Student: The starting design is a nanobody against a flavodoxin-like domain-containing protein from the Bacteroidota/Chlorobiota group. How does it sit?

Target: MKKALIVFQSKNTATKKYGEEIAQFLNKRGLTAELMPINNFEPKKLEEADYLLLSGWRNGSLLSLAQPDDEWRTFVKRLPALEGIKTAMFTTYKLFSGGILRSMKKYLKEKTKNLEFAFVSRDGSLSISDQMALNDFIG

Nanobody: QVQLQESGGGLVQAGGSLRLSCAVSGITYIPQVMYWYRQAPGKQRELVAIIYSSGSADYADSAKGRFTISRDNTKNTVYLQMDNLKPEDTAVYYCNAFVPLDHYWGQGTQVTVSS

Predicted structure:
């Protein structure tokens, strides 16, 4: 049974909801999906993972910031190389600019060549389009 | 490759309406987000409206109540209905699509609102 780790930054209620919706969908598809906040993440969990879904950062406002906060940055920098792990990002509507997405990709490209997709939701709900893309992501 | 084609711009009297369209081609996924931006002469490009794949939308303050963004996912086309146009709405309007990990831009369509 394939395992997915869904890691979110705990300050953002809509992002947590989106992670929960993704986890529920993946579990219904026969995966073991584990949702965890970034500050409780255990790197050892990656040894058994087939998929990693990582949320974007948030500073508690609607402002679009091109640079991640320290918590998010430190988390990604501590990641080992993600060999054999398919990776995606997920985020809520607070990411309006290409600068934010470029920064996410920059930090993750140091850890993986398997970044496949970015899931975007305005309010944390899982759209039909998201479900189709998730089906393709898990293969 | 991903291409965006805007249409529907032109000259209109103040108080009038225009409907902009933007068709996206060269994609394998429905764009997660589509945007309208505008840029007036001598000003920075600014966001006008956002529409998500779900059909949910967000608007800049200058557009609220007058502009409506919509999308047709079967045609991969986004629309901007602009009502009660004002001279300050004069700008080049740009479409943008986010899919699957990048933003793609159209070349823009001119909207001119005369007093």
């Amino acid at each position: 049974m394939k395992k997915a780790l869904i890691v979110f930054q705990s300050k953002n209620t809509a992002t947590k909801k989106y992670g929960e919706e993704i986890a529920q969908f993946l579990n219904k598809r026969g995966l073991t999906a584990e949702l965890m906040p970034i500050n409780n993440f255990e790197p050892k969990k990656l040894e058994e993972a087939d998929y990693l879904l990582l949320s974007g950062w948030r500073n508690g406002s609607l402002l679009s910031l091109a640079q991640p906060d320290d918590e998010w940055r430190t988390f990604v920098k501590r990641l080992p190389a993600l060999e054999g792990i398919k990776t995606a990002m997920f985020t809520t509507y607070k990411l309006f600019s290409g600068g934010i997405l470029r920064s996410m990709k920059k930090y993750l490209k140091e850890k993986t060549k398997n970044l496949e997709f970015a899931f975007v939701s305005r309010d944390g709900s899982l759209s039909i389009s998201d479900q189709m893309a998730l089906n393709d992501f898990i293969g | 490759q991903v291409q965006l084609q805007e249409s529907g711009g032109g000259l209109v009297q103040a108080g009038g309406s225009l409907r902009l369209s933007c068709a996206v081609s060269g994609i394998t996924y429905i764009p997660q987000v589509m945007y309208w931006y505008r840029q007036a002469p001598g000003k920075q490009r600014e966001l006008v409206a956002i529409i998500y794949s779900s059909g949910s939308a967000d608007y800049a303050d200058s557009a609220k109540g007058r502009f409506t963004i919509s999308r047709d996912n079967t045609k991969n086309t986004v629309y901007l209905q602009m009502d009660n146009l004002k001279p300050e709405d004069t700008a080049v309007y740009y479409c943008n699509a986010f899919v699957p990990l990048d933003h793609y831009w159209g070349q823009g369509t001119q909207v001119t609102v005369s007093s």

Tutor: All structures and effects here are computed, and no experiment confirms them. Numbering each chain sequentially, the binder's CDR1 and CDR3 loops meet the target strand carrying Phe117, Ala118 and Val120. CDR2 lies against target Arg122, and CDR3 also reaches target Lys105.

Student: What about p.Ser56Thr + p.Phe98Lys + p.Asp102Thr? Binder Ser56 touches target Arg122, Phe98 rests on target Leu101, Ala118 and Val120, and Asp102 pairs with target Lys105.

Tutor: This variant is predicted to be very harmful, with no reliable pose. It probably suffers from putting a charge on a nonpolar patch while removing a salt bridge.

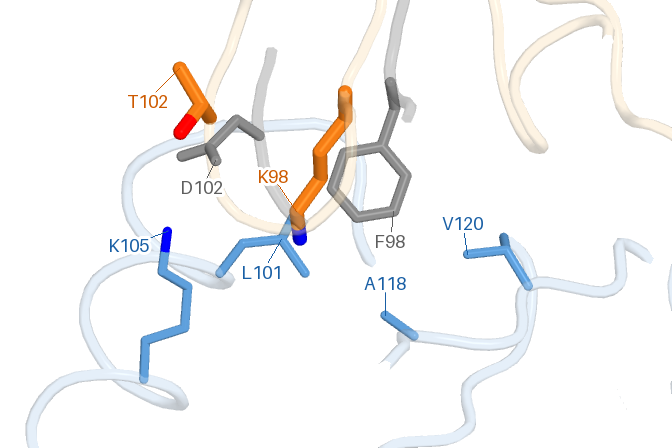
The p.Phe98Lys and p.Asp102Thr substitutions on the parent's pose near target Leu101 and Lys105, with old side chains gray, new ones orange and target residues blue. In every panel, a dashed line is a polar contact in that particular model; the text follows the consensus of the predictions, so the two can differ.

Student: And p.Tyr52Phe + p.Asp102Glu? Binder Tyr52 lies against target Val120, Ser121 and Arg122, while Asp102 bridges to target Lys105.

Tutor: The pair is predicted to be very harmful. Both new residues keep those contacts, and binder Ile30 gains target Ser129 while Gln32 loses target Phe117. These small shifts hardly explain the drop.

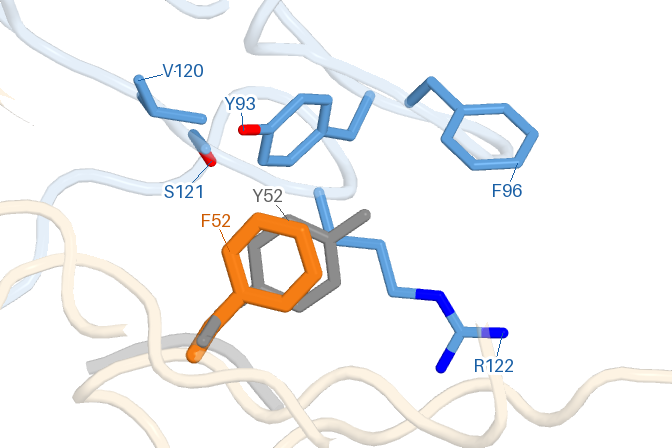
The p.Tyr52Phe substitution beside target Val120, Ser121 and Arg122.

Student: What of p.Tyr29Phe + p.Gln32Met + p.Ser54His? Binder Tyr29 touches target Phe117, Ala133 and Asp136. Gln32 touches target Phe117 and Val120 and hydrogen-bonds to the Ala118 backbone, while Ser54 grazes target Ser127.

Tutor: Great harm is predicted, and the placement becomes uncertain. Methionine cannot replace glutamine's hydrogen bond, which may contribute.

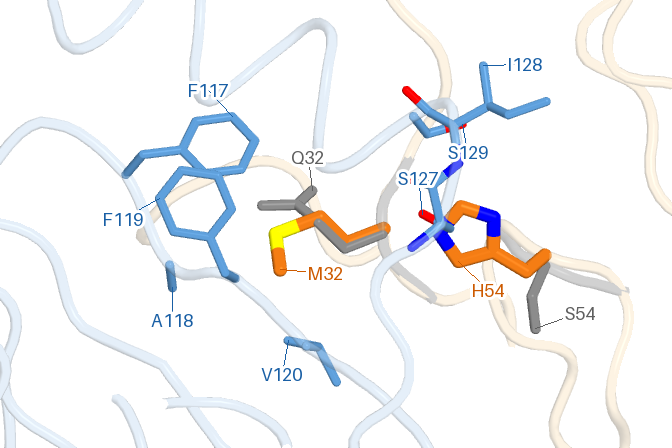
The p.Gln32Met and p.Ser54His substitutions on the parent's pose, near target Ala118 and Ser127.

Student: How about p.Ala57Leu + p.Pro100Lys? Binder Ala57 brushes target Arg122, and Pro100 touches target Phe117 and makes a backbone hydrogen bond with Ala118.

Tutor: This is predicted to be harmful. Both replacements keep the same contacts and add none, so the cause is unclear.

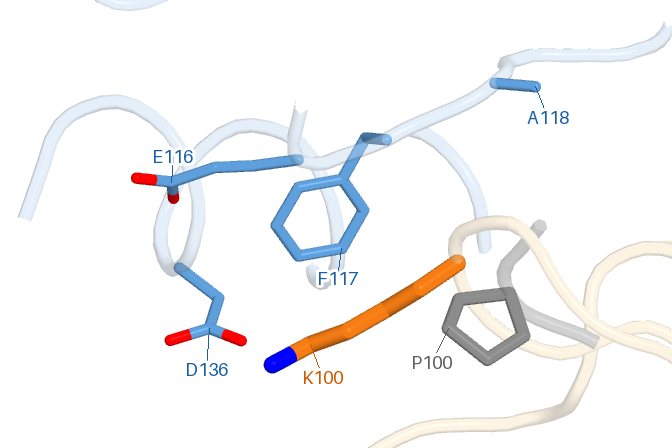
The p.Pro100Lys substitution near target Phe117, Ala118 and Asp136.

Student: And p.Tyr29Met + p.Ile30Asn + p.Asp58Glu? Binder Tyr29 meets target Phe117, Ala133 and Asp136, Ile30 skims target Ser129, and Asp58 forms a salt bridge with target Arg122.

Tutor: Together they are predicted to be very harmful, leaving no dependable pose. Glutamate keeps the charge, so lost nonpolar bulk in CDR1 is one possible cause.

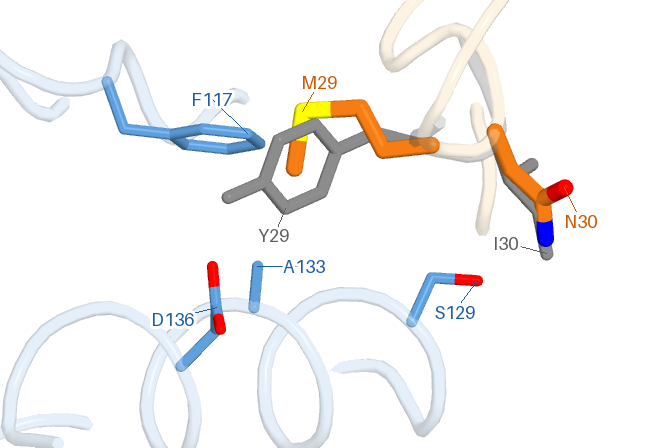
The p.Tyr29Met and p.Ile30Asn substitutions on the parent's pose, near target Phe117 and Ser129.

Student: What about p.Tyr29Thr + p.Ser56Ile + p.Pro100Arg? Binder Tyr29 contacts target Phe117, Ala133 and Asp136, Ser56 meets target Arg122, and Pro100 lies along target Phe117 and Ala118.

Tutor: This variant is predicted to be helpful and becomes the parent. Binder Arg100 keeps the backbone bond and adds a salt bridge to target Asp136, while Thr29 retains only target Phe117. Binder Ile56 adds target Asp123, and Val33 and Leu47 reach target Leu95 and Phe96, though CDR3 sheds some packing. Lysine made no such bridge, so arginine's reach, with room left by the smaller threonine, may matter more than charge alone.

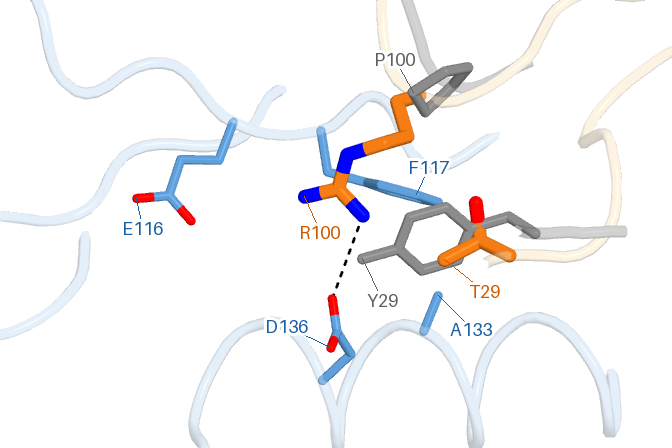
The p.Pro100Arg and p.Tyr29Thr substitutions near target Phe117 and Asp136.

Student: What of p.Phe98Leu + p.Leu101Ala? Binder Phe98 now touches target Leu101 and Ala118. The binder's own Leu101 nestles against target Lys105, Leu115, Glu116 and Phe117.

Tutor: They are predicted to be very harmful. Binder Leu98 trades target Ala118 for Val120. Binder Ala101 gains a backbone bond to target Glu116 but loses packing on Lys105 and Leu115, and CDR1 loses contacts too. The smaller side chains probably underfill the interface.

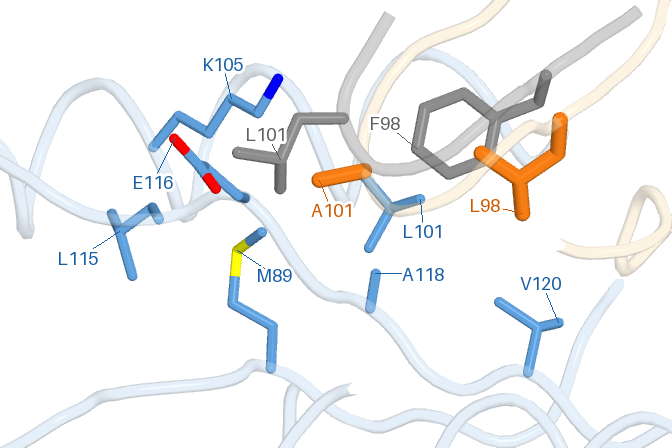
The p.Leu101Ala and p.Phe98Leu substitutions near target Leu101, Leu115 and Val120.

Student: And p.Tyr52Thr + p.Leu101Asn? In this parent, binder Tyr52 touches target Leu95, Val120 and Arg122 and hydrogen-bonds to the Leu95 backbone. Binder Leu101 sits between target Lys105 and Phe117.

Tutor: The prediction is severe harm, without a trustworthy pose. Small polar side chains probably cover these partly nonpolar surfaces poorly.

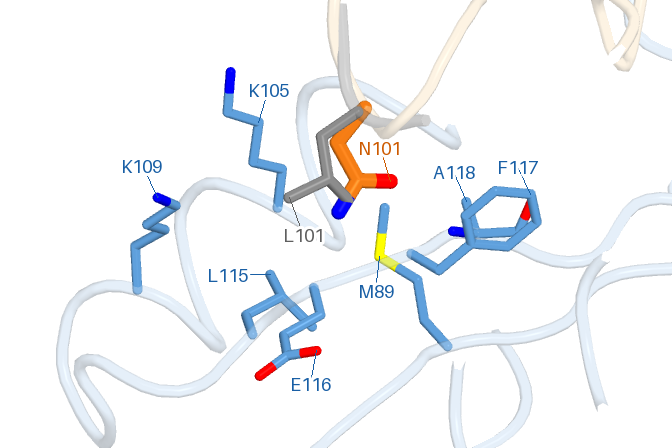
The p.Leu101Asn substitution on the parent's pose, near target Lys105, Leu115 and Phe117.

Student: How about p.Ile50Leu + p.Tyr52Phe? Binder Ile50 rests on target Leu95 and Phe96, and Tyr52 bonds to the backbone of that same leucine.

Tutor: Conservative as they look, these are predicted to be very harmful. Binder Leu50 only grazes target Leu95, and Phe52, lacking the hydroxyl, loses that residue altogether, as does binder Val33. A looser hold on this target loop is the likely cost.

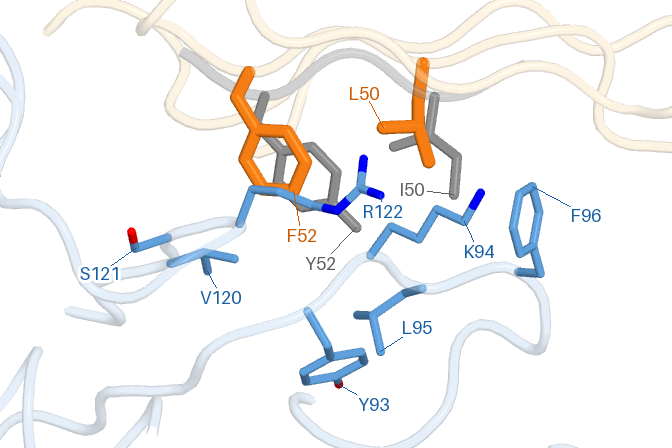
The p.Tyr52Phe and p.Ile50Leu substitutions near target Leu95, Phe96 and Val120.

Student: What about p.Ile56Tyr + p.Asp58Gln + p.Phe98Val? Binder Ile56 touches target Arg122 and Asp123, Asp58 meets target Lys94 and pairs with Arg122, and Phe98 covers target Leu101 and Ala118.

Tutor: This set is predicted to be very harmful, and no convincing pose emerges. Glutamine cannot form the salt bridge and valine is much smaller than phenylalanine; either could matter.

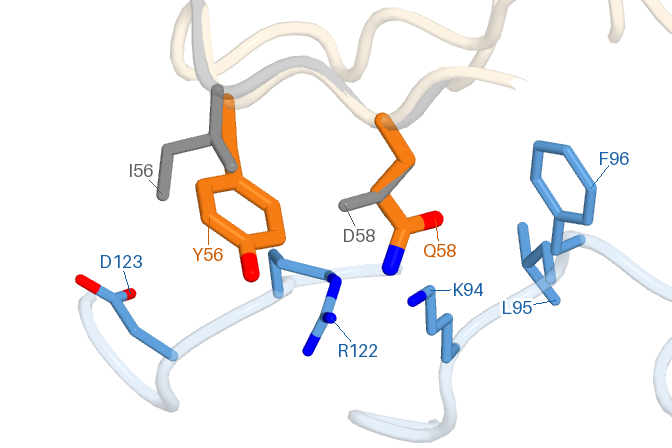
The p.Asp58Gln and p.Ile56Tyr substitutions on the parent's pose, near target Lys94, Arg122 and Asp123.

Student: And p.Ser53Arg + p.Arg100Ser? Binder Ser53 now hydrogen-bonds to target Ser129, while Arg100 lies along target Phe117 and Ala118 and bridges to Asp136.

Tutor: Heavy harm is predicted, with the binder's position unresolved. Serine forfeits the bridge, and arginine may crowd a spot that suits a small side chain.

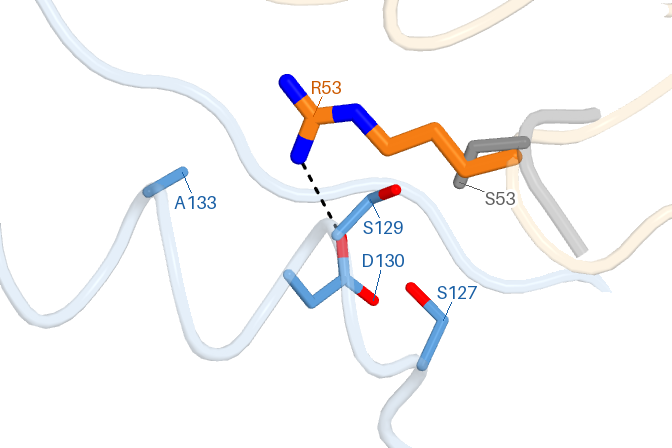
The p.Ser53Arg substitution near target Ser127, Ser129 and Asp130.

Student: What of p.Tyr52Phe + p.Arg100Gly + p.Leu101Phe? Binder Tyr52 bonds to target Leu95, Arg100 pairs with target Asp136, and Leu101 tucks against target Leu115.

Tutor: The combination is predicted to be very harmful and gives no reliable pose. It removes a hydroxyl and a charge while adding bulk, so the blame cannot be assigned.

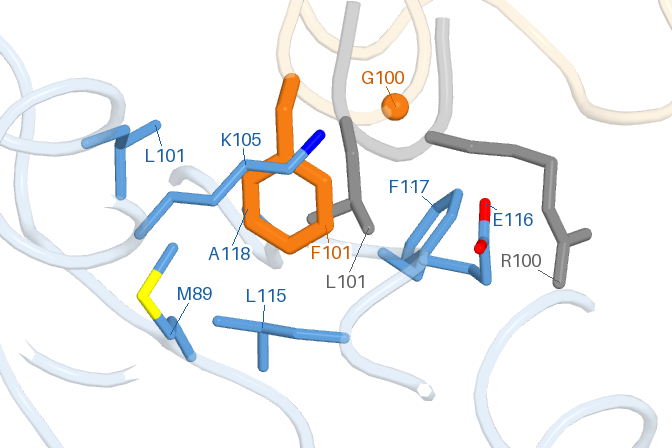
The p.Leu101Phe and p.Arg100Gly substitutions near target Leu115, Phe117 and Ala118.

Student: How about p.Ile50Tyr + p.Asp58Glu? Binder Ile50 touches target Leu95 and Phe96, and Asp58 touches target Lys94 and pairs with Arg122.

Tutor: The pair is predicted to be helpful and is carried forward as the parent. Binder Tyr50 keeps both contacts and takes over the Leu95 backbone bond from binder Tyr52. Binder Glu58 leaves target Lys94 but keeps the salt bridge. A ring that both packs and hydrogen-bonds plausibly suits this loop, though neither substitution is isolated.

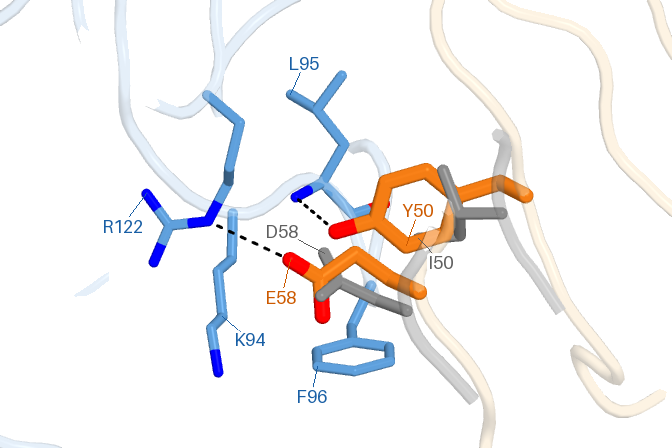
The p.Ile50Tyr and p.Asp58Glu substitutions near target Leu95, Phe96 and Arg122.

Student: And p.Glu58Asp + p.Leu101Phe? Binder Glu58 pairs with target Arg122, and Leu101 fits among target Lys105, Leu115, Glu116 and Phe117.

Tutor: This is predicted to be very harmful, with no credible pose. Aspartate made the bridge in earlier parents, so suspicion falls more on the bulky phenylalanine.

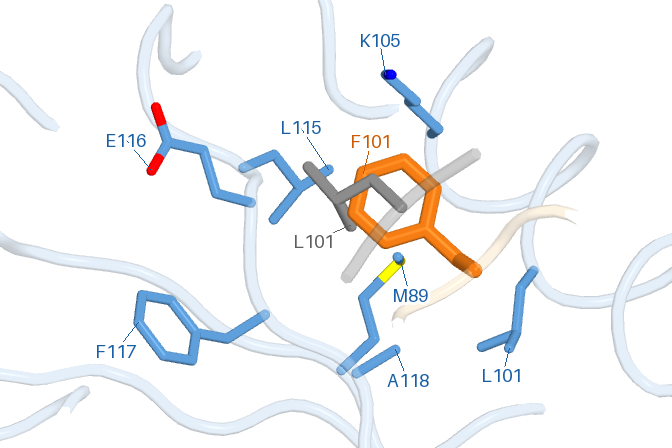
The p.Leu101Phe substitution near target Lys105, Leu115 and Phe117.

Student: What about p.Tyr52Gln + p.Leu101Tyr? Binder Tyr52 spans target Leu95, Val120, Ser121 and Arg122, and Leu101 still lies against target Leu115 and its neighbors.

Tutor: These too are predicted to be very harmful, leaving the pose in doubt. One position loses a broad ring while the other gains a ring that may not fit.

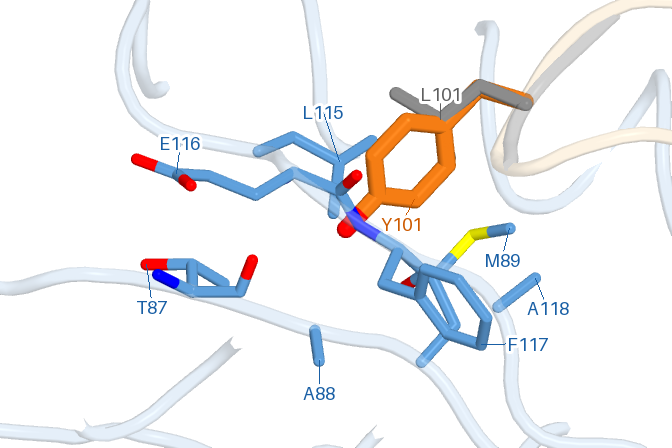
The p.Leu101Tyr substitution on the parent's pose, near target Met89, Leu115 and Phe117.

Student: Which design comes out best?

Tutor: The one carrying p.Tyr29Thr + p.Ile50Tyr + p.Ser56Ile + p.Asp58Glu + p.Pro100Arg. It is predicted to be far better than the start, with a confidently modelled interface.

Final design: QVQLQESGGGLVQAGGSLRLSCAVSGITTIPQVMYWYRQAPGKQRELVAYIYSSGIAEYADSAKGRFTISRDNTKNTVYLQMDNLKPEDTAVYYCNAFVRLDHYWGQGTQVTVSS

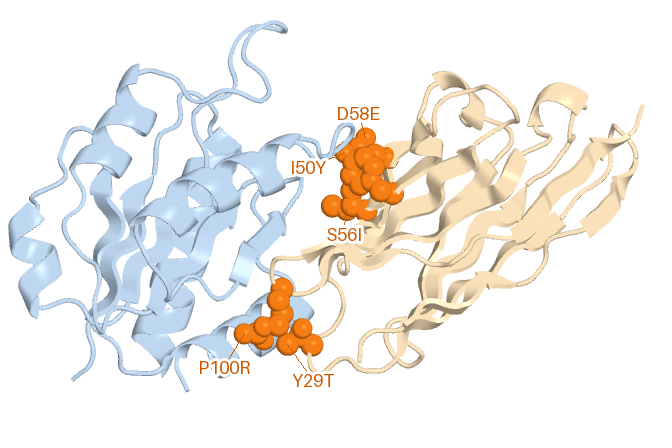
The final complex, with the target pale blue, the binder pale orange and side chains that differ from the start as orange spheres.

Student: So what does this target want from a binder?

Tutor: The predictions favor hydrogen bonds to the target's Ala118 backbone, from binder Gln32 and the backbone at position 100, with nonpolar packing around them. That means binder Phe98 against target Leu101, and a medium-sized leucine at binder 101 against target Leu115 and Phe117. Tyrosines at binder 50 and 52 cover target Leu95, Phe96 and Val120. Acids at binder 58 and 102 pair with target Arg122 and Lys105, and Arg100 lies on target Phe117, accompanied by Thr29 and Ile56. Its bridge to target Asp136 is absent from the final model, so it may be dispensable.

The predictions argue against replacing binder Tyr52, shrinking or charging Phe98, neutralizing those acids, or making Leu101 smaller, polar or aromatic. Since substitutions always came in groups, each single-position preference remains an inference.